# Reading an antibody interface on a glutaredoxin domain-containing protein

A lysine, set between a glycine and a glutamate in a loop, is the landmark of this site on a bacterial glutaredoxin domain-containing protein. The binder is an antibody Fv. All structures and binding outcomes here are computed estimates, and it would take experiments to confirm them.

Target: MFKIYGSTMCPDCVACKQNFDRYGVEYEFLDITASLKTLKEFLILRDQEAVFNHLKAIHDIGLPALVREDGSVFTDWESYLQEMGKEVIWENTGHACSLDHRGC

Starting Fv: VH: QVQLVQSGAEVKKPGASVKVSCKASGYTFTEYTINWMRQAPGQGLEWMGWIDPEYGVTTYADKFQGRVTFTLDTSISTAYMELSRLRSDDTAVYYCARTDPGTRGFAYWGQGTLVTVSS VL: DVVMTQSPLSLPVTLGQPASISCRSSQSLLRKDGKNLLHWYLQKPGQSPQLLIYLASNRASGVPDRFSGSGSGTDFTLKISRVEAEDVGVYYCMQKIRGRATFGQGTKLEIK

The predicted pose of the binder on its target:
């Protein structure tokens, strides 16, 4: 079961949840905008994990952040599904949370 | 060893429907998405959509929404594409292709099925 | 919809000479993992398309090293260092962001 740090204001996070729900991938969604505790947990990951280095360089928050049971962290949920032979579903994700469409 | 073998050529009249099959072998059919493309004579490739054989989830390109239906028979590892209300400009070679997890592209294609729509 | 624009659409080349094909997308194809969801296909006369380059710059299995891909974001290039007779066909770029594929118009490579 994955832990997913994200926000319901982030279109990429919404799309990730919709895909995982449709494909039966189990996860716990941890909303960093709903709790300072959850935000702090995410910031620890963002400060420690190399996967965020190039995201920080372009001022991306790094959402969604996905944590496997072994503690490894990744952000590219699309490649995860595609490497399993699944196509990404991108429909009815609502309004973007930012005008520049770069995530949150 | 992965193979996608399509049904034979079809000739149809305008207003009819056509159903093209794509039989897969050499892998676990339910694990990988099947895409459908077409190519009108002398023209480029056009993506029509895909179906996930495990969950039955589909996506159709906007141009084909309402006219195309993807179905499956998992007992024989076969995907189907049905196009209704055929017009002469639906004359094309129709291809199935599997999403390839290693490349994230279409590494395995069927041989193509010519559908001719003429009055 | 993401629009893919290829140039040139017709490419006559002398055997042994280099060739270059451009592909531009209406949206960035760069994803969070640092990869571009851009693929190149070759359709030889009378055949199904075959995957040539995947994720902008990686050669598919069995593809000769005279083929190379480059670019990022919205601008991509396929290069053939020395064109051979077997390279004749139509080259397509394809994007697949958000699970929805679109192809470029195709570039017909011919030996002059």
């Amino acid at each position: 079961m994955f832990k997913i740090y994200g926000s319901t204001m982030c279109p990429d996070c919404v799309a990730c949840k919709q895909n995982f729900d449709r494909y039966g991938v189990e996860y716990e969604f941890l909303d960093i905008t709903a709790s300072l505790k959850t935000l702090k947990e995410f910031l620890i990951l963002r400060d420690q994990e190399a996967v965020f280095n190039h995201l920080k360089a372009i001022h991306d928050i790094g959402l969604p952040a996905l944590v496997r049971e072994d503690g490894s962290v990744f952000t590219d949920w699309e490649s995860y599904l595609q490497e399993m032979g699944k196509e990404v579903i991108w429909e009815n994700t609502g309004h973007a949370c930012s005008l520049d469409h770069r995530g949150c | 060893q992965v193979q996608l073998v399509q049904s034979g050529a079809e000739v149809k009249k305008p207003g009819a429907s056509v159903k093209v099959s794509c039989k897969a072998s050499g892998y676990t059919f339910t694990e990988y998405t099947i895409n459908w493309m077409r190519q009108a004579p002398g023209q480029g490739l056009e993506w029509m959509g895909w179906i996930d054989p495990e969950y039955g989830v589909t996506t159709y390109a906007d141009k084909f929404q309402g006219r195309v239906t993807f179905t499956l028979d998992t007992s024989i590892s076969t995907a189907y594409m049905e196009l209704s209300r055929l017009r002469s400009d639906d004359t094309a070679v129709y291809y199935c292709a599997r999403t390839d997890p290693g490349t994230r592209g279409f590494a395995y294609w069927g041989q193509g099925t010519l559908v001719t729509v003429s009055s | 919809d993401v629009v893919m624009t290829q140039s040139p659409l017709s490419l006559p080349v002398t055997l042994g000479q280099p060739a270059s094909i451009s592909c531009r997308s209406s949206q960035s194809l760069l994803r969070k993992d640092g990869k571009n969801l851009l693929h190149w296909y070759l359709q030889k006369p009378g055949q199904s398309p075959q995957l040539l380059i995947y994720l902008a710059s990686n050669r598919a299995s069995g593809v000769p090293d005279r083929f190379s891909g480059s670019g990022s974001g919205t601008d991509f290039t396929l290069k053939i260092s020395r064109v051979e007779a077997e390279d004749v066909g139509v080259y397509y770029c394809m994007q697949k962001i958000r699970g929805r594929a679109t192809f470029g118009q195709g570039t017909k490579l011919e030996i002059k």

HC and LC mark the antibody's heavy and light chains, and residues without a prefix belong to the target. Numbering is sequential along each chain and follows no antibody scheme. Each step is made on, and compared with, the parent sequence, meaning the best design so far.

## The light chain loops and CDR-H3

Q: LC D33 in CDR-L1 lies against D76, putting two negative charges close together. How does the neutral change LC D33N fare?

A: It ranks lower and is dropped. The asparagine hydrogen-bonds to S79, but across the interface HC Y32 loses its packing against G85, and HC T33 loses a backbone hydrogen bond to it. These losses may outweigh any relief of repulsion.

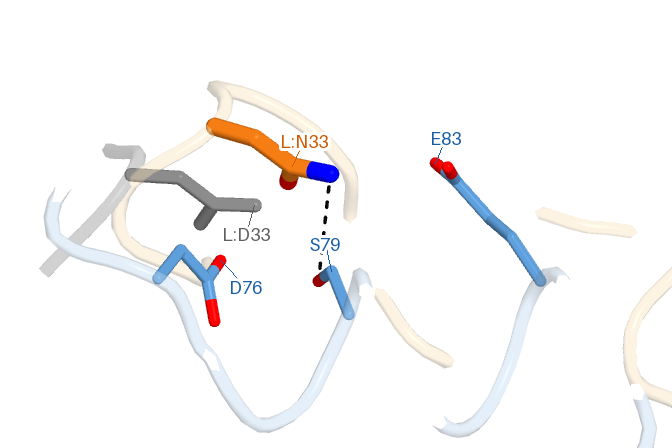
LC D33N near D76, S79 and E83, with the old side chain gray, the new one orange and target residues blue. The close-ups each come from a single predicted structure, whose polar contacts are dashed; the text follows the consensus of the predictions, so the two can differ.

Q: LC K96 in CDR-L3 rests against E87 and forms a salt bridge with it. What follows the charge reversal LC K96D?

A: The modelled interface improves, and the change enters the parent sequence. The aspartate sits near the like-charged E87, but the pose shifts: HC R104 now bridges to E87, HC Y55 meets K86 and LC R31 meets S79, while contacts with G85 are lost. The local chemistry does not explain the gain, which may come from this rearrangement.

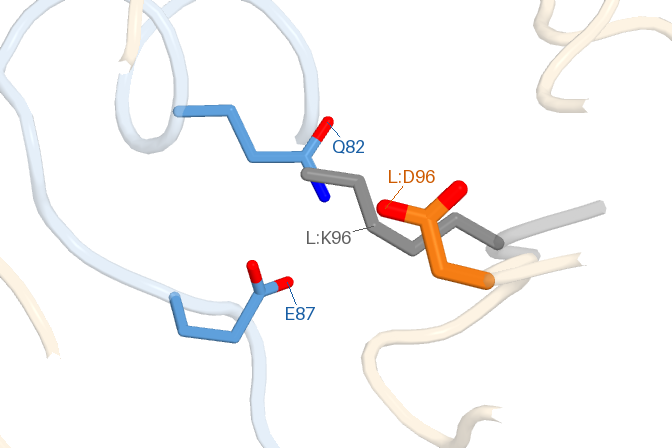
LC K96D with Q82 and E87.

Q: In CDR-H3, HC T103 has no stable contact, while HC R104 touches Q82 and pairs with E87. LC K32 pairs with D12 and lies against D76. What do HC T103S, HC R104N and LC K32R do together?

A: The variant ranks lower. In a shifted pose, HC N104 hydrogen-bonds to Q82, and LC R32 reaches D60 and the L63 backbone. The bridges to E87 and D12 are gone, but no single change can be blamed.

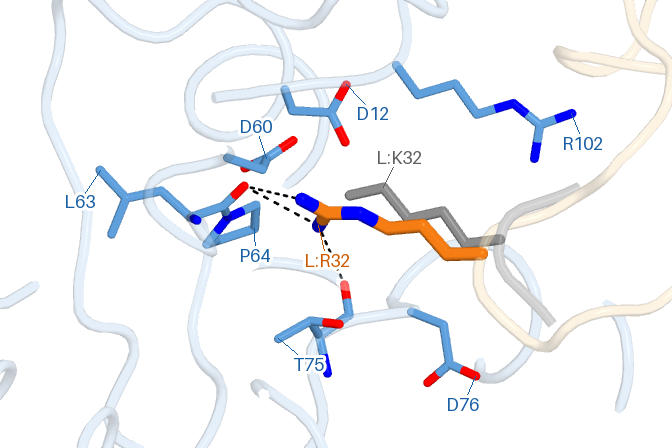
LC K32R among D12, D60, L63 and D76.

Q: LC R31 leans on S79 and hydrogen-bonds to Q82. What is the effect of LC R31N?

A: The modelled interface deteriorates sharply, and the antibody can no longer be placed reliably. Asparagine can form hydrogen bonds too, but it probably lacks the reach and positive charge that suit this acidic helix.

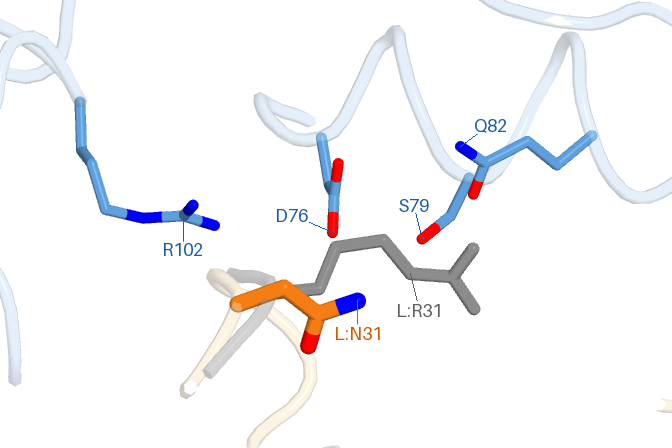
LC R31N with D76, S79, Q82 and R102.

## CDR-H2 at K86 and CDR-L1 at D76

Q: HC T33 grazes G85 and E87, HC D52 forms a salt bridge with K86, and HC Y55 lies against Y23 and K86. How does a step combining HC T33E, HC D52Y and HC Y55V turn out?

A: It ranks far lower and yields no trustworthy pose. Plausible causes include a new acid beside E87, the removal of a charge partner for K86 and the loss of a ring against Y23.

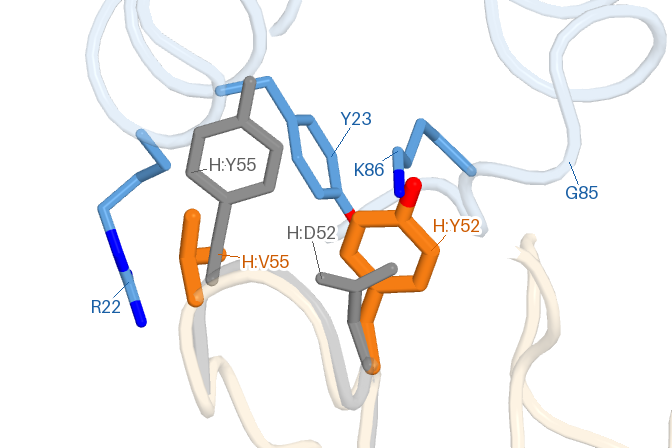
HC D52Y and HC Y55V, laid onto the earlier design's pose, near R22, Y23, G85 and K86.

Q: What happens when only HC D52, the salt-bridge partner of K86, is changed, as HC D52H?

A: This also ranks far lower, with the binding mode left uncertain. Histidine is larger and mostly neutral, which suggests that a compact negative charge matters beside the lysine.

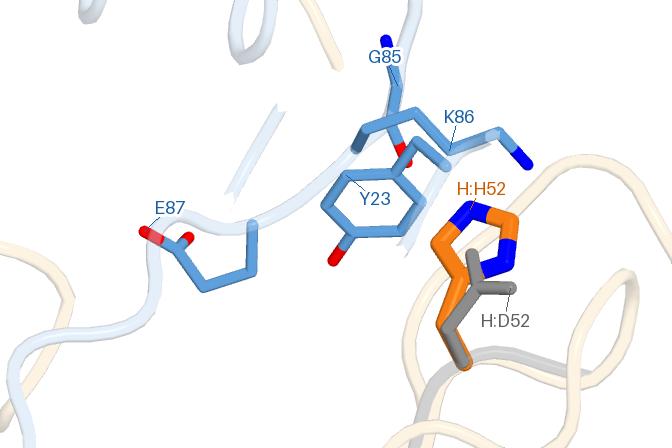
HC D52H, laid onto the earlier design's pose, with Y23, G85, K86 and E87.

Q: With LC K96D in place, LC D33 makes a backbone hydrogen bond to D76 and sits near the charges of D76 and E83. How does LC D33N do in this setting?

A: Once more it ranks lower. LC N33 touches D76 and hydrogen-bonds to D76 and S79, while LC K32 comes away from D76. The new contacts look reasonable and do not readily explain the result.

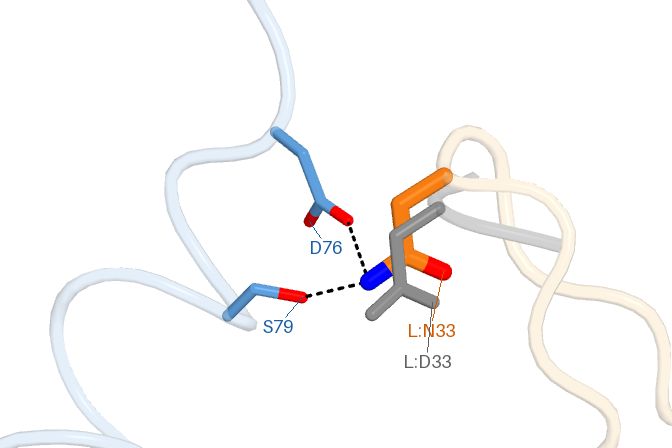
LC D33N beside D76 and S79.

Q: HC V57 touches Y23 and I89, LC K32 pairs with D12, and both LC K32 and LC D33 contact D76. What comes of HC V57L, LC K32I and LC D33K?

A: The modelled interface deteriorates greatly, leaving no dependable pose. A lysine near D76 looks attractive on paper, but isoleucine next door cannot keep the salt bridge to D12, and leucine reshapes the heavy chain's packing. Their effects cannot be separated.

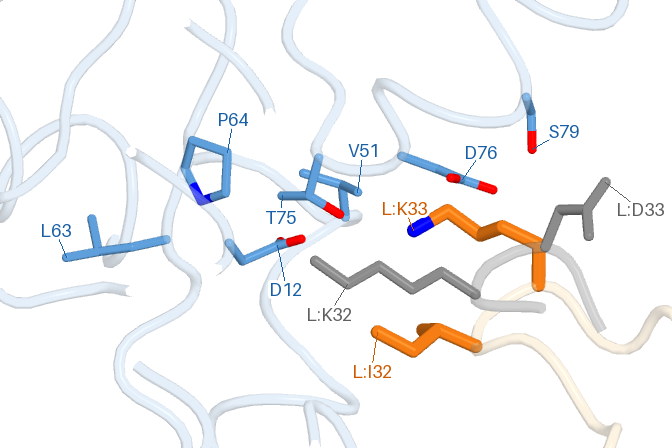
LC K32I and LC D33K, laid onto the earlier design's pose, near D12, L63, D76 and S79.

## Packing around Y23, H54 and I89

Q: HC Y55 lies against Y23 and K86, whereas LC G34 makes no lasting contact. Where do HC Y55F and LC G34L leave the design?

A: It ranks higher, and both changes join the parent sequence. HC F55 keeps the ring contacts, and LC L34 settles against H54. CDR-L1 trades some contacts with D76 and S79 for others with E78 and H54, and HC T33 regains a hydrogen bond to the G85 backbone. Added nonpolar packing is a plausible reason, though the credit belongs to the pair.

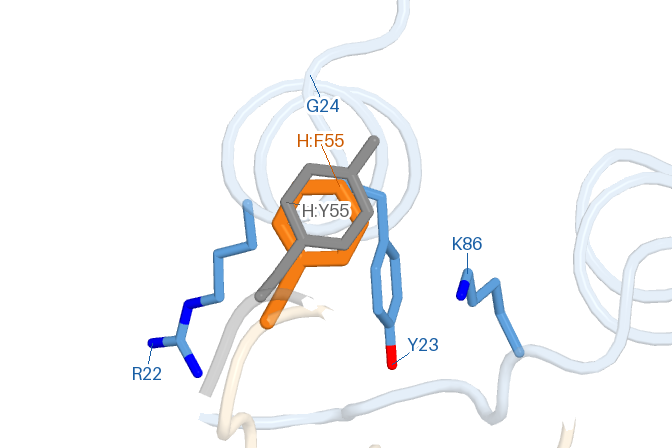
HC Y55F with R22, Y23, G24 and K86.

Q: HC E31 only brushes M84 and G85, HC V57 touches Y23 and I89, and HC R104 contacts Q82 and bridges to E87. What is the result of HC E31D, HC V57I and HC R104L?

A: The modelled interface improves, so all three are carried forward. HC I57 extends its packing to R22, HC L104 stays against Q82, and HC D31 remains peripheral. The bridge to E87 appears dispensable in this combination, perhaps because broader packing compensates.

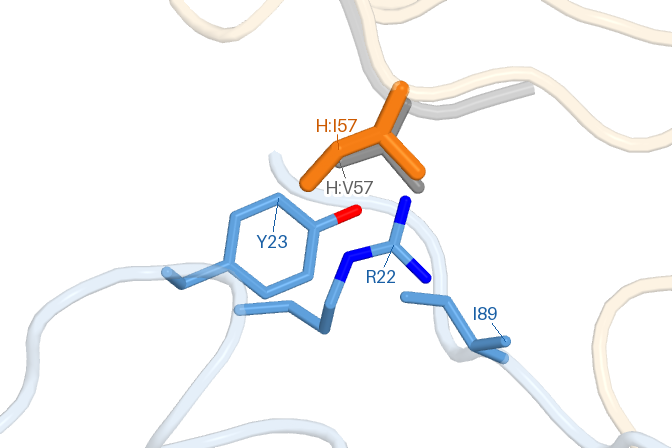
HC V57I with R22, Y23 and I89.

## The loop from G85 to W90

Q: HC D52 now touches Y23 as well as pairing with K86. How does HC D52F compare?

A: It ranks far lower, and no reliable complex emerges. A ring might suit Y23, but it cannot supply a salt bridge. Tyrosine, histidine and phenylalanine here all remove charge and add bulk, so either could be the cause.

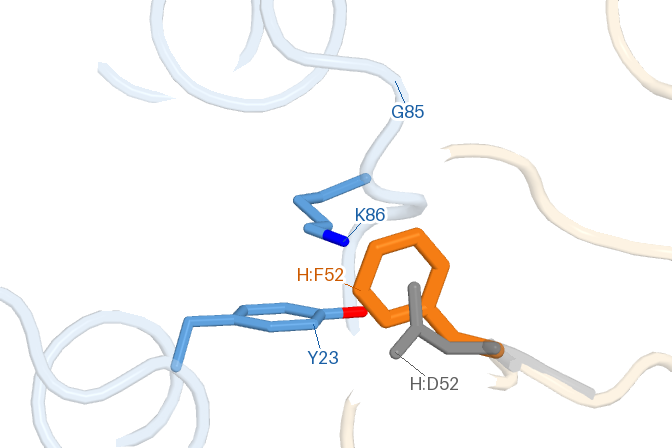
HC D52F, laid onto the earlier design's pose, near Y23, G85 and K86.

Q: HC W50 in CDR-H2 spreads across E87 and I89. What does HC W50S do?

A: The modelled interface deteriorates markedly. Serine makes no stable contact, HC F55 loses K86 and HC I57 loses I89, although LC R98 gains a backbone hydrogen bond with W90. The tryptophan probably both covers the loop and supports its neighbours.

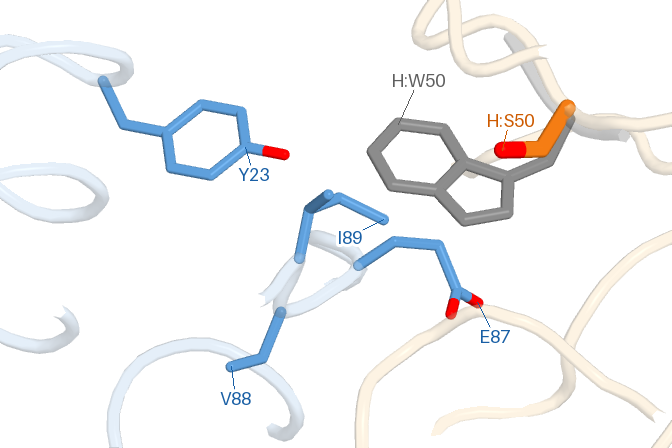
HC W50S with Y23, E87, V88 and I89.

Q: HC T33 hydrogen-bonds to the G85 backbone and touches E87, HC E54 pairs with K86, and HC F55 rests on Y23 and K86. What follows HC T33Q, HC E54Q and HC F55D?

A: The design ranks far lower. The pose moves, with HC Q33 bonding to the V88 backbone, HC Q54 touching R22, and both HC D55 and HC D52 pairing with R22. K86 loses its acidic partners, and the bridges to R22 seem a poor substitute.

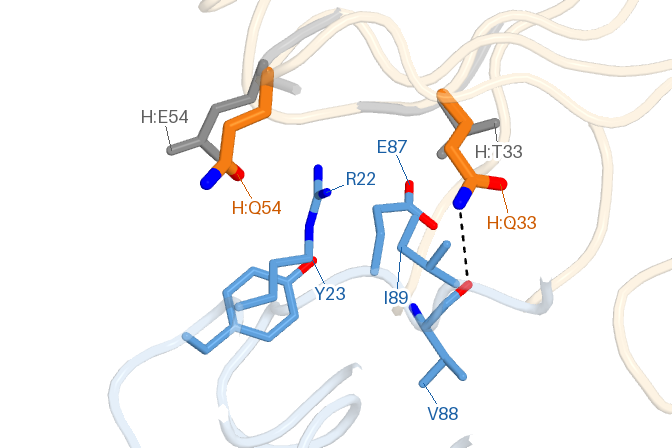
HC T33Q and HC E54Q, with the old binder laid onto the new pose, near R22, E87 and V88.

Q: HC P101 sits against E83, and LC R98 against W90. How do HC P101N and LC R98S fare?

A: Together they rank far lower, with no credible placement of the antibody. Losing proline may loosen CDR-H3, and serine offers little surface to a tryptophan ring. Either or both could be responsible.

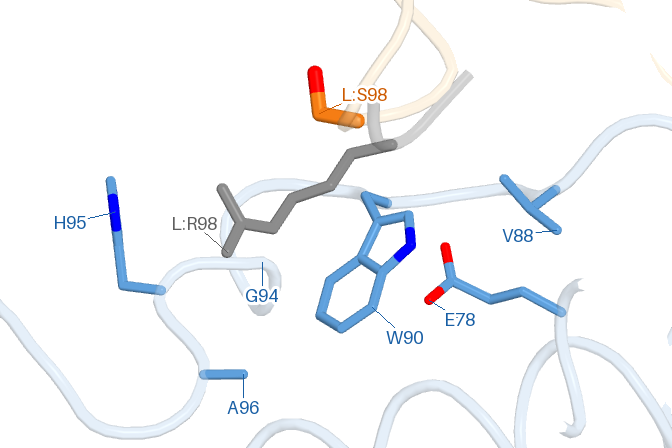
LC R98S, laid onto the earlier design's pose, near E78, V88 and W90.

## H54 and the CDR-H2 surface

Q: HC Y32 grazes G85, LC D33 touches D76 and hydrogen-bonds to S79, and LC L34 lies on H54. What is the effect of HC Y32R, LC D33P and LC L34K?

A: The modelled interface deteriorates severely. HC R32 stays marginal, LC P33 just brushes H54, and LC K34 finds no steady partner. LC K32 also loses its hydrogen bond to the L63 backbone, which hints at a disturbed CDR-L1.

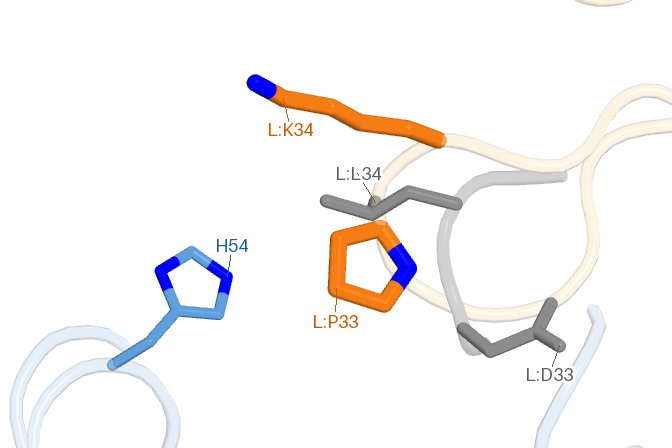
LC D33P and LC L34K beside H54, with the old binder laid onto the new pose.

Q: HC W50 covers E87 and I89. What happens with a nonpolar replacement, HC W50L?

A: This ranks far lower. The pose shifts, leucine reaches E87 but not I89, and HC F55 again loses K86. Taken with the serine result, this suggests that the position needs the breadth of the indole ring.

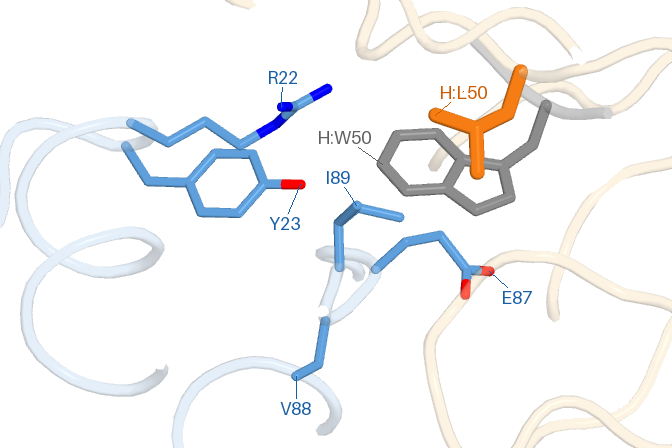
HC W50L with Y23, E87, V88 and I89.

Q: HC F55 touches Y23 and K86, and LC L34 touches H54. What if HC F55Y and LC L34G restore the starting residues?

A: The reversion ranks lower. Tyrosine keeps the packing and adds a hydrogen bond to the Y23 backbone, while glycine gives up H54. The lost leucine contact is a likely cause, but neither change is tested alone.

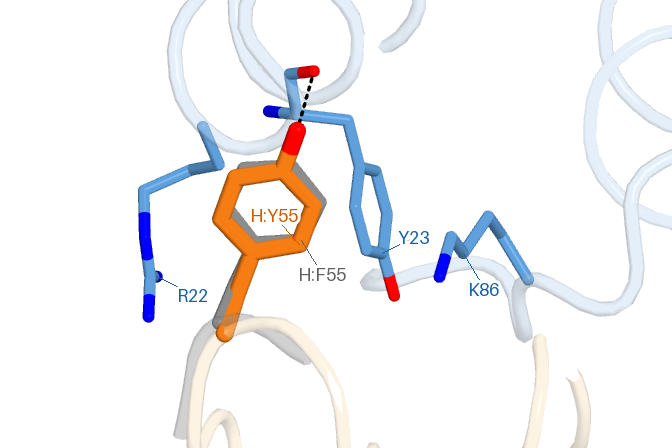
HC F55Y with R22, Y23 and K86.

## The whole interface

The best design carries HC E31D, HC Y55F, HC V57I, HC R104L, LC G34L and LC K96D. It ranks far higher than the start, and its interface is predicted with confidence.

Final Fv: VH: QVQLVQSGAEVKKPGASVKVSCKASGYTFTDYTINWMRQAPGQGLEWMGWIDPEFGITTYADKFQGRVTFTLDTSISTAYMELSRLRSDDTAVYYCARTDPGTLGFAYWGQGTLVTVSS VL: DVVMTQSPLSLPVTLGQPASISCRSSQSLLRKDLKNLLHWYLQKPGQSPQLLIYLASNRASGVPDRFSGSGSGTDFTLKISRVEAEDVGVYYCMQDIRGRATFGQGTKLEIK

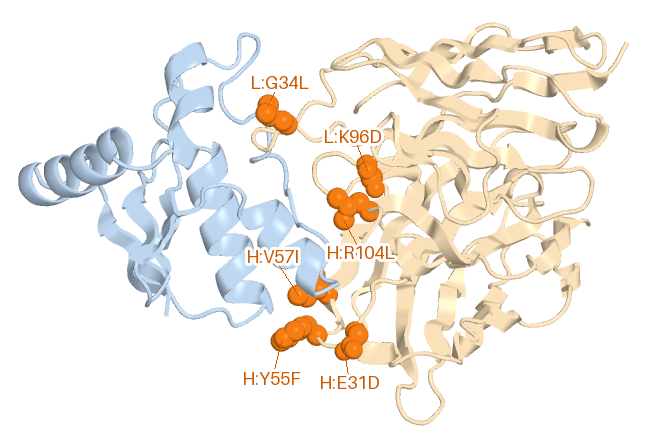
The final complex, with the target pale blue, the binder pale orange and side chains that differ from the start as orange spheres.

The predictions favor a binder that surrounds K86 with acids at HC 52 and HC 54, keeps a broad tryptophan at HC 50 over E87 and I89, and meets Y23 with an aromatic ring at HC 55 and a branched nonpolar residue at HC 57. On the light chain they favor a long arginine at LC 31 for E78, S79 and Q82, and aspartate over asparagine at LC 33.

Combined changes give less direct support for threonine at HC 33 by G85, proline at HC 101 on E83, leucines at HC 104 and LC 34 against Q82 and H54, lysine at LC 32 near D60, and arginine at LC 98 on W90.

The models disfavor bulky uncharged residues at HC 52, smaller ones at HC 50 and a short neutral one at LC 31. They also caution against judging a charge pair in isolation, since aspartate at LC 96 ranks higher than a lysine that bridges to E87.